# Side-chain replacements in a minibinder for a DNA ligase BRCT domain

Our target was the BRCT domain of DNA ligase from Bifidobacterium animalis subsp. lactis: GLPQTLEGKSVVVTGTLEHFSRESAKEAIERRGGKASGSVSRKTDWVVVGANPGSKATKAEELGIPIIDEQQFDTLLATGDVQ

Our starting point was this 94-residue minibinder: SEAIEAELDRQDAGLTIAEKRKNYTAQKKGYIAEIKGLVAIIRAGKGTEATFKRLELVVEMLDSLFQRMVDYKFLTNEEIKEIRALFKEAFAVL

Predicted complex (target, then binder):
């Protein structure tokens, strides 16, 4: 089993990632105990932004939700943090 | 949302790429027009709760369609810029 680095965390993905499909990004989050949410809310912990992101990136900016890129997403999956 | 994605999957069942492109292009044009109209109503100070709820829903529908159209390469770079600007305009009034 994978480390549960995302237990209790909610992550939204928007745009096109280089190394993940939407389905594989969702699976990666869920296998680590996270919730792969379809919408951004004040409860969202991170929004992962790929190329040509849609309205979810805009909503994250409006709500002040941390926006991360794919490299940070890899780190998040591995460690539970984006640093 | 999952419901919006499921409806697009059901709509797409058995369709060729060309048929998907045709349907998506028509849906895109309709959603863009509706968003612009709802934004105009709100900017005129005439938005009701139903107006705001409908705008949120149509933005979500366009967002799902937009991501599929980007993935299929159905949009030019200029069309992508225009849709992303429309999202910003919509969220400015929500």
């Amino acid at each position: 089993g994978l480390p549960q680095t995302l237990e209790g965390k909610s992550v939204v993905v928007t745009g096109t990632l280089e190394h993940f499909s939407r389905e594989s990004a969702k699976e990666a989050i869920e296998r680590r105990g996270g919730k792969a949410s379809g919408s951004v809310s004040r409860k969202t912990d991170w929004v992962v932004v790929g190329a040509n992101p849609g309205s979810k990136a805009t909503k994250a900016e409006e709500l002040g939700i941390p926006i991360i890129d794919e490299q940070q997403f890899d780190t998040l999956l591995a460690t539970g943090d984006v640093q | 949302s999952e419901a919006i994605e499921a409806e697009l999957d059901r709509q797409d069942a058995g369709l060729t790429i060309a048929e998907k492109r045709k349907n998506y292009t028509a849906q895109k044009k309709g959603y863009i027009a509706e968003i612009k109209g709802l934004v105009a109503i709100i900017r005129a100070g005439k938005g009701t709760e139903a107006t705001f709820k409908r705008l949120e829903l149509v933005v979500e529908m366009l967002d799902s369609l937009f991501q599929r159209m980007v993935d299929y390469k159905f949009l030019t770079n200029e069309e992508i810029k225009e849709i992303r600007a429309l999202f910003k305009e919509a969220f400015a009034v929500l």

The site consisted largely of two target loops, Gly15 to Thr16 and Asn52 to Gly54, and the helix carrying Ser55, Thr58 and Lys59, with Arg22 nearby. The binder faced it mainly with helices 3 and 4. Every structure and outcome you will meet here was computed, and none was measured.

## Asp63Glu+Val70Leu

We begin on binder helix 3. Asp63 lay against target Ser55 and hydrogen-bonded to both its backbone and its side chain, while Val70 grazed target Thr16 and Asn52. Both replacements made the side chain longer.

The design scored far below the start and was set aside. It had no reliable placement on the target. Glutamate may have overshot the hydrogen-bonding position, but crowding by leucine could also have contributed.

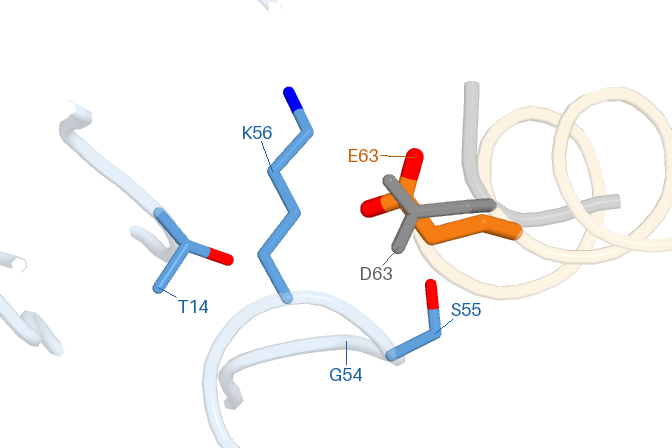
Binder Asp63Glu, with the old side chain in gray, the new one in orange, and target Thr14, Gly54, Ser55 and Lys56 in blue. Each close-up shows one of several predicted models, with close polar atoms joined by dashes; the discussion ignores those that don't recur across predictions.

## Gln67Met

One turn along, binder Gln67 rested on target Gly15 and hydrogen-bonded to its backbone. Methionine took its place.

This design was predicted to bind far more weakly than the start, and no convincing complex emerged. Methionine has a similar reach but no amide, so it probably left the target backbone without a polar partner.

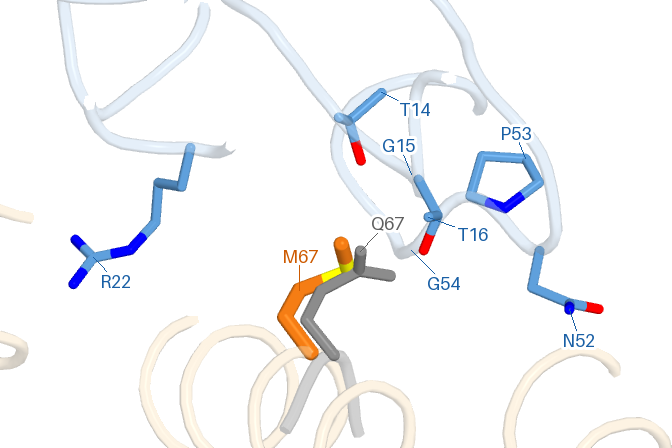
Binder Gln67Met among target residues including Gly15, Thr16, Arg22 and Asn52.

## Asp71Pro+Arg84Leu

These replacements spanned both helices. Binder Asp71 had hydrogen-bonded to target Thr16, and binder Arg84 had leaned on target Pro53 and hydrogen-bonded to its backbone.

The pair underperformed in silico, leaving the start in front. The binding geometry was uncertain. Neither new side chain could form the old hydrogen bonds, and proline may also have distorted helix 3.

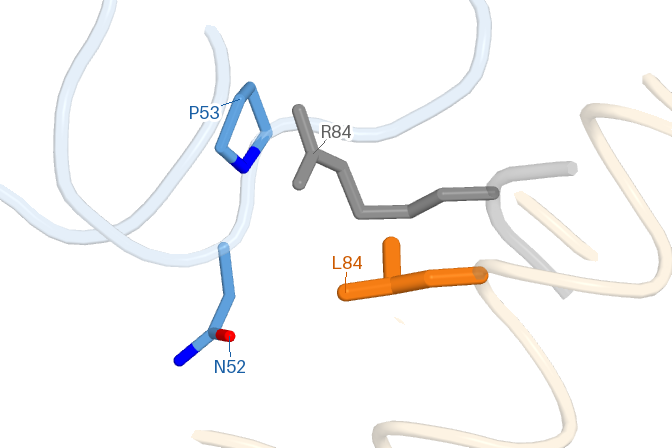
Binder Arg84Leu beside target Asn52 and Pro53.

## Lys88Arg+Leu94Met

Next came two replacements near the binder's C terminus. Lys88, on helix 4, only brushed target Thr58, and the terminal Leu94 had no regular partner on the target.

The design scored about level with the start and was not kept. Neither new residue held a lasting contact, which suggests that these conservative changes fell outside the working interface.

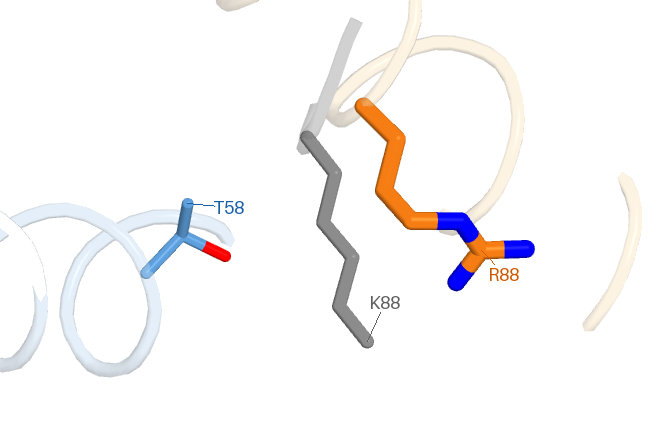
Binder Lys88Arg near target Thr58.

## Arg84Gln

Here glutamine replaced Arg84 on binder helix 4, the residue that lay against target Pro53 and hydrogen-bonded to its backbone.

The design was predicted to bind far more tightly than the start and became the best design so far. Gln84 kept the hydrogen bond without the packing, so the contacts alone did not explain the gain. Perhaps a shorter, neutral side chain made the same bond at a lower cost in lost flexibility and displaced water.

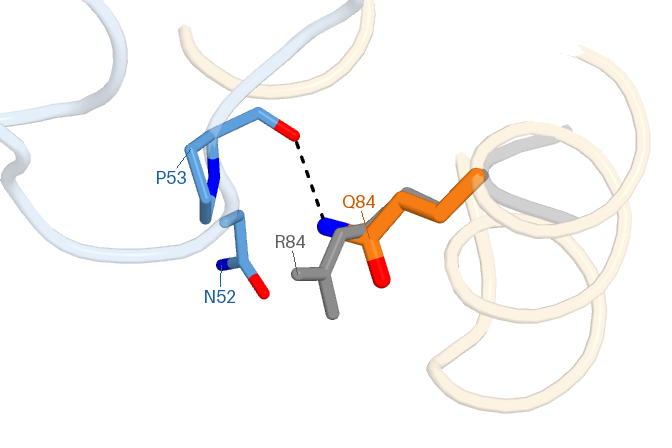
Binder Arg84Gln with target Asn52 and Pro53.

## Phe66His

With Gln84 carried forward, histidine replaced Phe66 on binder helix 3, whose ring had covered target Gly54.

It scored far below the best design so far. His66 traded that packing for a hydrogen bond to the backbone of target Asn52, and binder Gln67 came to rest against target Arg22. Glycine leaves a flat stretch of backbone exposed, and a broad nonpolar ring probably suited that surface better than a smaller, polar one.

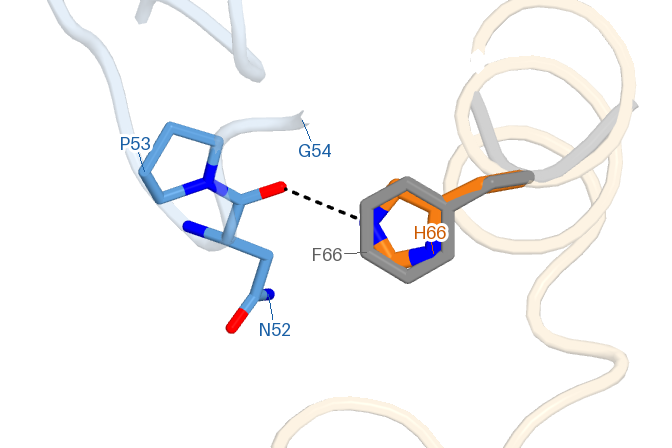
Binder Phe66His facing target Asn52, Pro53 and Gly54.

## Phe87Met+Lys88Gly

Now consider two neighbors on binder helix 4. Phe87 sat against target Gly54 and Ser55, and Lys88 just reached target Thr58.

Replacing them with methionine and glycine was expected to reduce affinity sharply, and the binder could not be placed with confidence. Losing the ring may have cost packing, while glycine may have loosened the helix. This design could not separate the two effects.

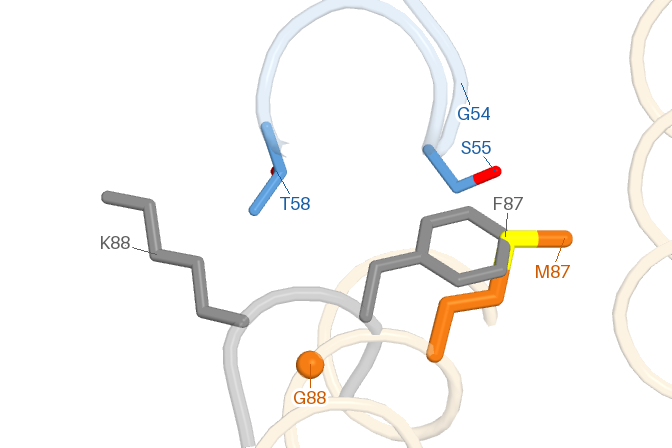
Binder Phe87Met+Lys88Gly with target Gly54, Ser55 and Thr58.

## Gln84Ser+Lys88Ser

Serine went into two positions on the same helix. Binder Gln84 had hydrogen-bonded to the backbone of target Pro53, and Lys88 had skimmed target Thr58.

In silico, the result greatly underperformed the best design so far. Ser84 hardly reached Pro53 and Ser88 made no consistent contact, although binder Gln67 gained a hydrogen bond to the backbone of target Asn52. Serine was plausibly too short at position 84, but the other replacement may have shared the blame.

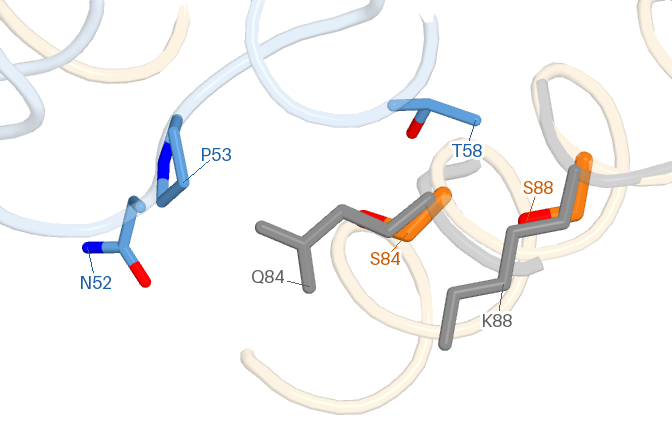
Binder Gln84Ser+Lys88Ser with target Asn52, Pro53 and Thr58.

## Val70Gly

This design removed the side chain of Val70 on binder helix 3, which lightly touched target Thr16 and Asn52.

The prediction was for weaker binding, so valine stayed. Gly70 kept only a glancing contact with Thr16. Valine probably filled some useful space between the target loops, and glycine may also have made the helix less stable.

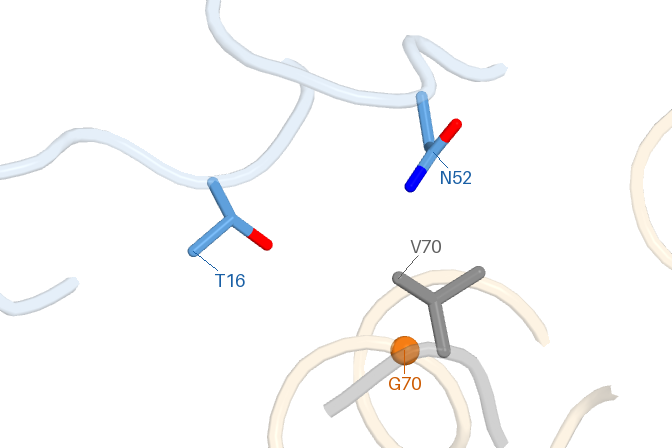
Binder Val70Gly near target Thr16 and Asn52.

## Phe66Thr+Phe91Gly

Two binder rings were replaced together. Phe66 had lain over target Gly54, and Phe91, on helix 4, had pressed against target Ser55, Thr58 and Lys59.

The design scored far below the best design so far, with no dependable bound arrangement. The likely cause was the loss of so much nonpolar surface, though we cannot say how much each position mattered.

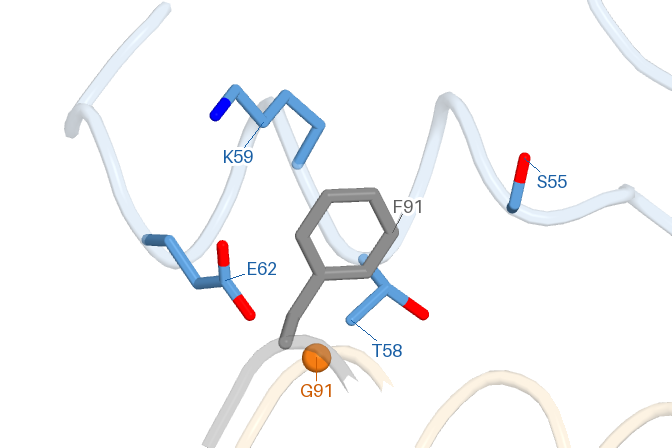
Binder Phe91Gly opposite target Ser55, Thr58, Lys59 and Glu62.

## Asp63Asn+Asp71Thr

This pair neutralized two acids on binder helix 3. Asp63 had packed against and hydrogen-bonded to target Ser55, while Asp71, in the best design so far, formed a salt bridge with target Arg22.

Together they were expected to reduce affinity greatly. No trustworthy complex was available to inspect, but removing negative charge could have weakened either interaction.

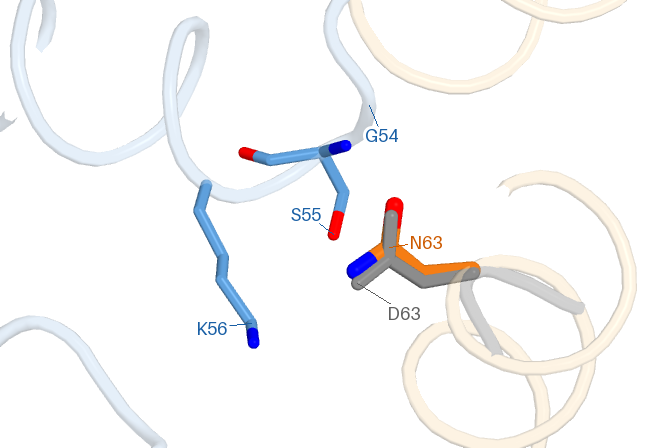
Binder Asp63Asn, laid onto the earlier design's pose, with target Gly54, Ser55 and Lys56.

## Ala26Arg

On binder helix 2, arginine replaced Ala26, which had no persistent contact with the target.

Predicted binding was essentially unchanged, and alanine was retained. Arg26 found no target partner either, presumably because it sat too far from the site for its size or charge to matter.

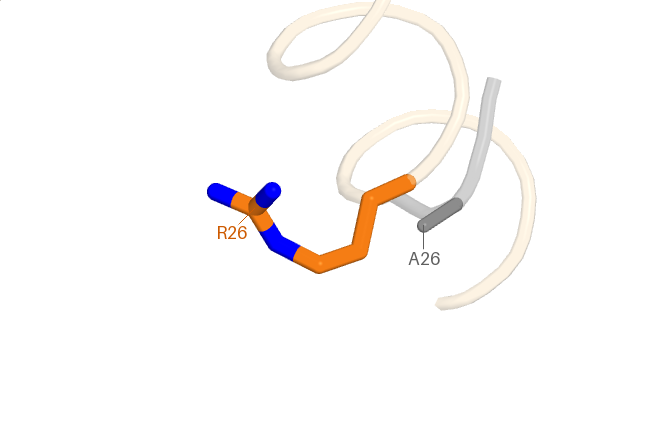
Binder Ala26Arg, with no target residue close enough to be drawn.

## Asp63Asn

We return to binder Asp63 and its hydrogen bonds to the backbone and side chain of target Ser55. This time asparagine was the only replacement.

The design was predicted to bind far more weakly than the best design so far, and its position on the target was unresolved. So this change was damaging even without Asp71Thr. Asparagine is about the size of aspartate, which points to the charged carboxylate, a strong hydrogen-bond acceptor, as the feature that suited Ser55.

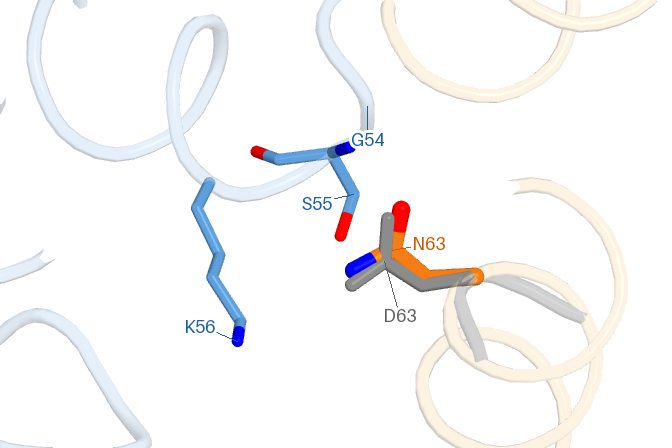
Binder Asp63Asn alone, superimposed on the earlier design's pose, beside target Gly54, Ser55 and Lys56.

## Val59Ile+Glu60Asp

Earlier in binder helix 3, Val59 made a faint contact with target Ser55, and Glu60 had no stable target partner. One side chain gained a carbon and the other lost one.

The pair outperformed the best design so far in silico, and both replacements joined Gln84. Ile59 still only grazed Ser55, and Asp60 held no steady contact. Binder Gln67 gained a hydrogen bond to the backbone of target Asn52, but that bond had also appeared with Gln84Ser+Lys88Ser, so the contacts offered no clear explanation.

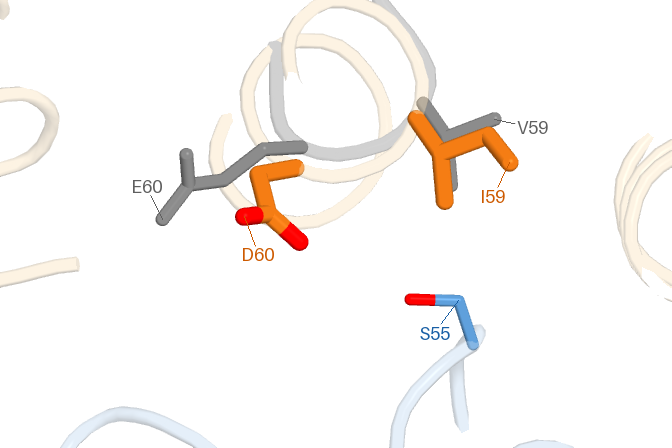
Binder Val59Ile+Glu60Asp near target Ser55.

## Glu5Leu

From binder helix 1, Glu5 formed a salt bridge with target Arg22. This design put leucine there.

It scored about the same as the best design so far and was not adopted. Leu5 made no lasting target contact. The bridge apparently added little, as is common when charged groups can interact with water instead.

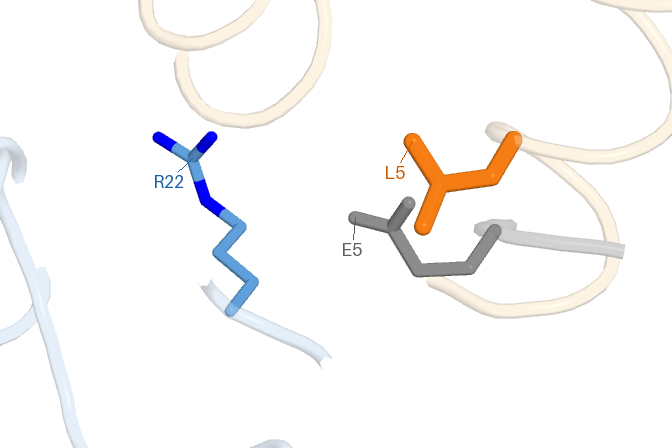
Binder Glu5Leu with target Arg22.

## Phe91Ile

Isoleucine next replaced binder Phe91, the helix 4 ring that rested on target Ser55, Thr58 and Lys59.

The replacement was expected to enhance affinity and was carried forward. Ile91 kept those partners and also reached target Glu62, while binder Asp60 gained a salt bridge with target Lys59. A compact, branched side chain may have fitted this helical surface better and left Lys59 room to meet the aspartate.

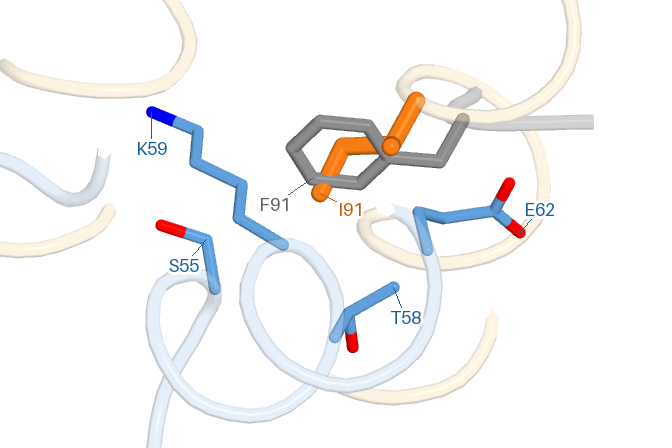
Binder Phe91Ile with target Ser55, Thr58, Lys59 and Glu62.

## Phe66Ile+Phe87Tyr

This design altered both binder rings that lay on target Gly54. One of them, Phe87, also touched target Ser55.

It scored far below the best design so far. Tyr87 preserved the old packing, but Ile66 lost steady contact with the target. Binder Gln67 gave up its hydrogen bonds to target Gly15 and Asn52, and the bridge from binder Asp60 to target Lys59 disappeared. In exchange, binder Asp63 gained a hydrogen bond to target Ser55, and Gln67 met target Arg22. Losing the ring at position 66 may have shifted the interface, although tyrosine's hydroxyl could not be ruled out.

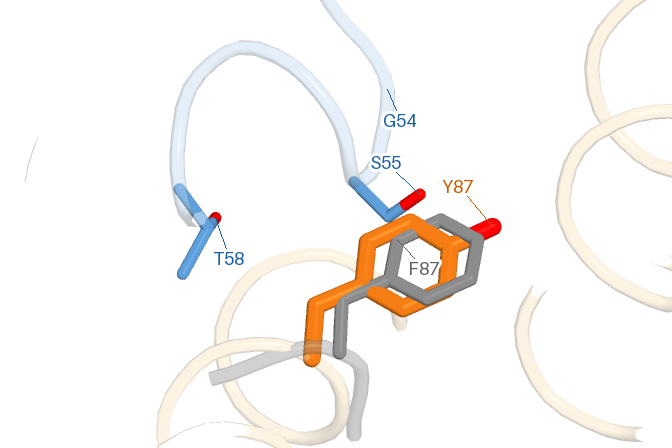
Binder Phe87Tyr beside target Gly54, Ser55 and Thr58.

## Asp60Leu+Asp71Tyr

Larger, uncharged residues replaced two aspartates on binder helix 3. Asp60 had formed the salt bridge with target Lys59, and Asp71 had hydrogen-bonded to target Thr16.

Binding was predicted to be far weaker, and neither replacement was kept. Neither new side chain stayed in touch with the target. Binder Gln67 also lost its bond to target Asn52, and binder Ile91 its packing against target Lys59. One or both acids probably helped hold the helix in register.

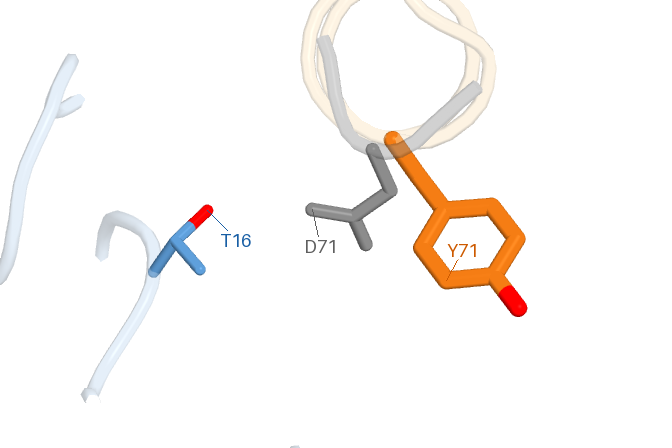
Binder Asp71Tyr near target Thr16.

## The replacements taken together

The best design overall carried Val59Ile+Glu60Asp+Arg84Gln+Phe91Ile. It scored far above the start, and its interface was predicted with confidence.

Its sequence was: SEAIEAELDRQDAGLTIAEKRKNYTAQKKGYIAEIKGLVAIIRAGKGTEATFKRLELVIDMLDSLFQRMVDYKFLTNEEIKEIQALFKEAIAVL

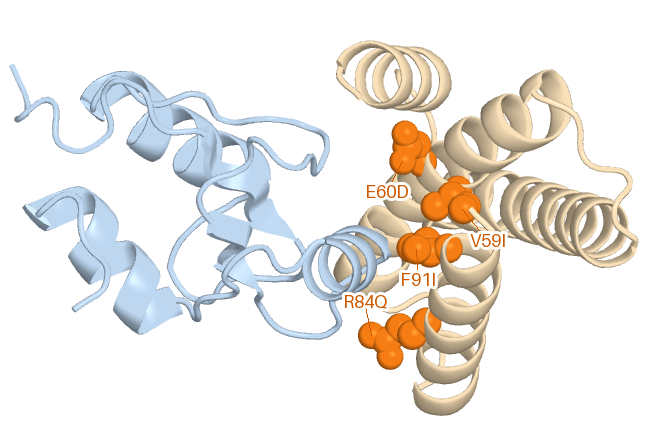
The whole final complex, with the target in pale blue, the binder in pale orange, and side chains that differ from the start as orange spheres.

## What this target wants from a binder

The predictions favored polar side chains of the right length aimed at exposed target backbone: binder Asp63 at target Ser55, Gln67 at target Gly15 and Asn52, and Gln84 at target Pro53. Even asparagine was a poor substitute at position 63, as was methionine at 67, and glutamine did far better than arginine at 84.

They also favored nonpolar packing matched to the local shape. Binder Phe66 and Phe87 covered the flat surface at target Gly54, while isoleucine at binder position 91 suited the target helix better than phenylalanine. Binder Val70 and Ile80 packed against target Asn52, although Ile80 was never varied.

Around that center, the preferred design kept binder Asp60 facing target Lys59 and binder Asp71 facing target Thr16, though both were tested only in paired replacements. The salt bridge from binder Glu5 appeared dispensable, and the changes tried at binder positions 26 and 94 made little difference.

Finally, the predictions argued against glycine in the contacting helices, against giving up the ring at binder position 66, and against judging a replacement by a new hydrogen bond alone. They favored keeping the backbone hydrogen bonds and the packing around target Gly54 and Ser55 intact together.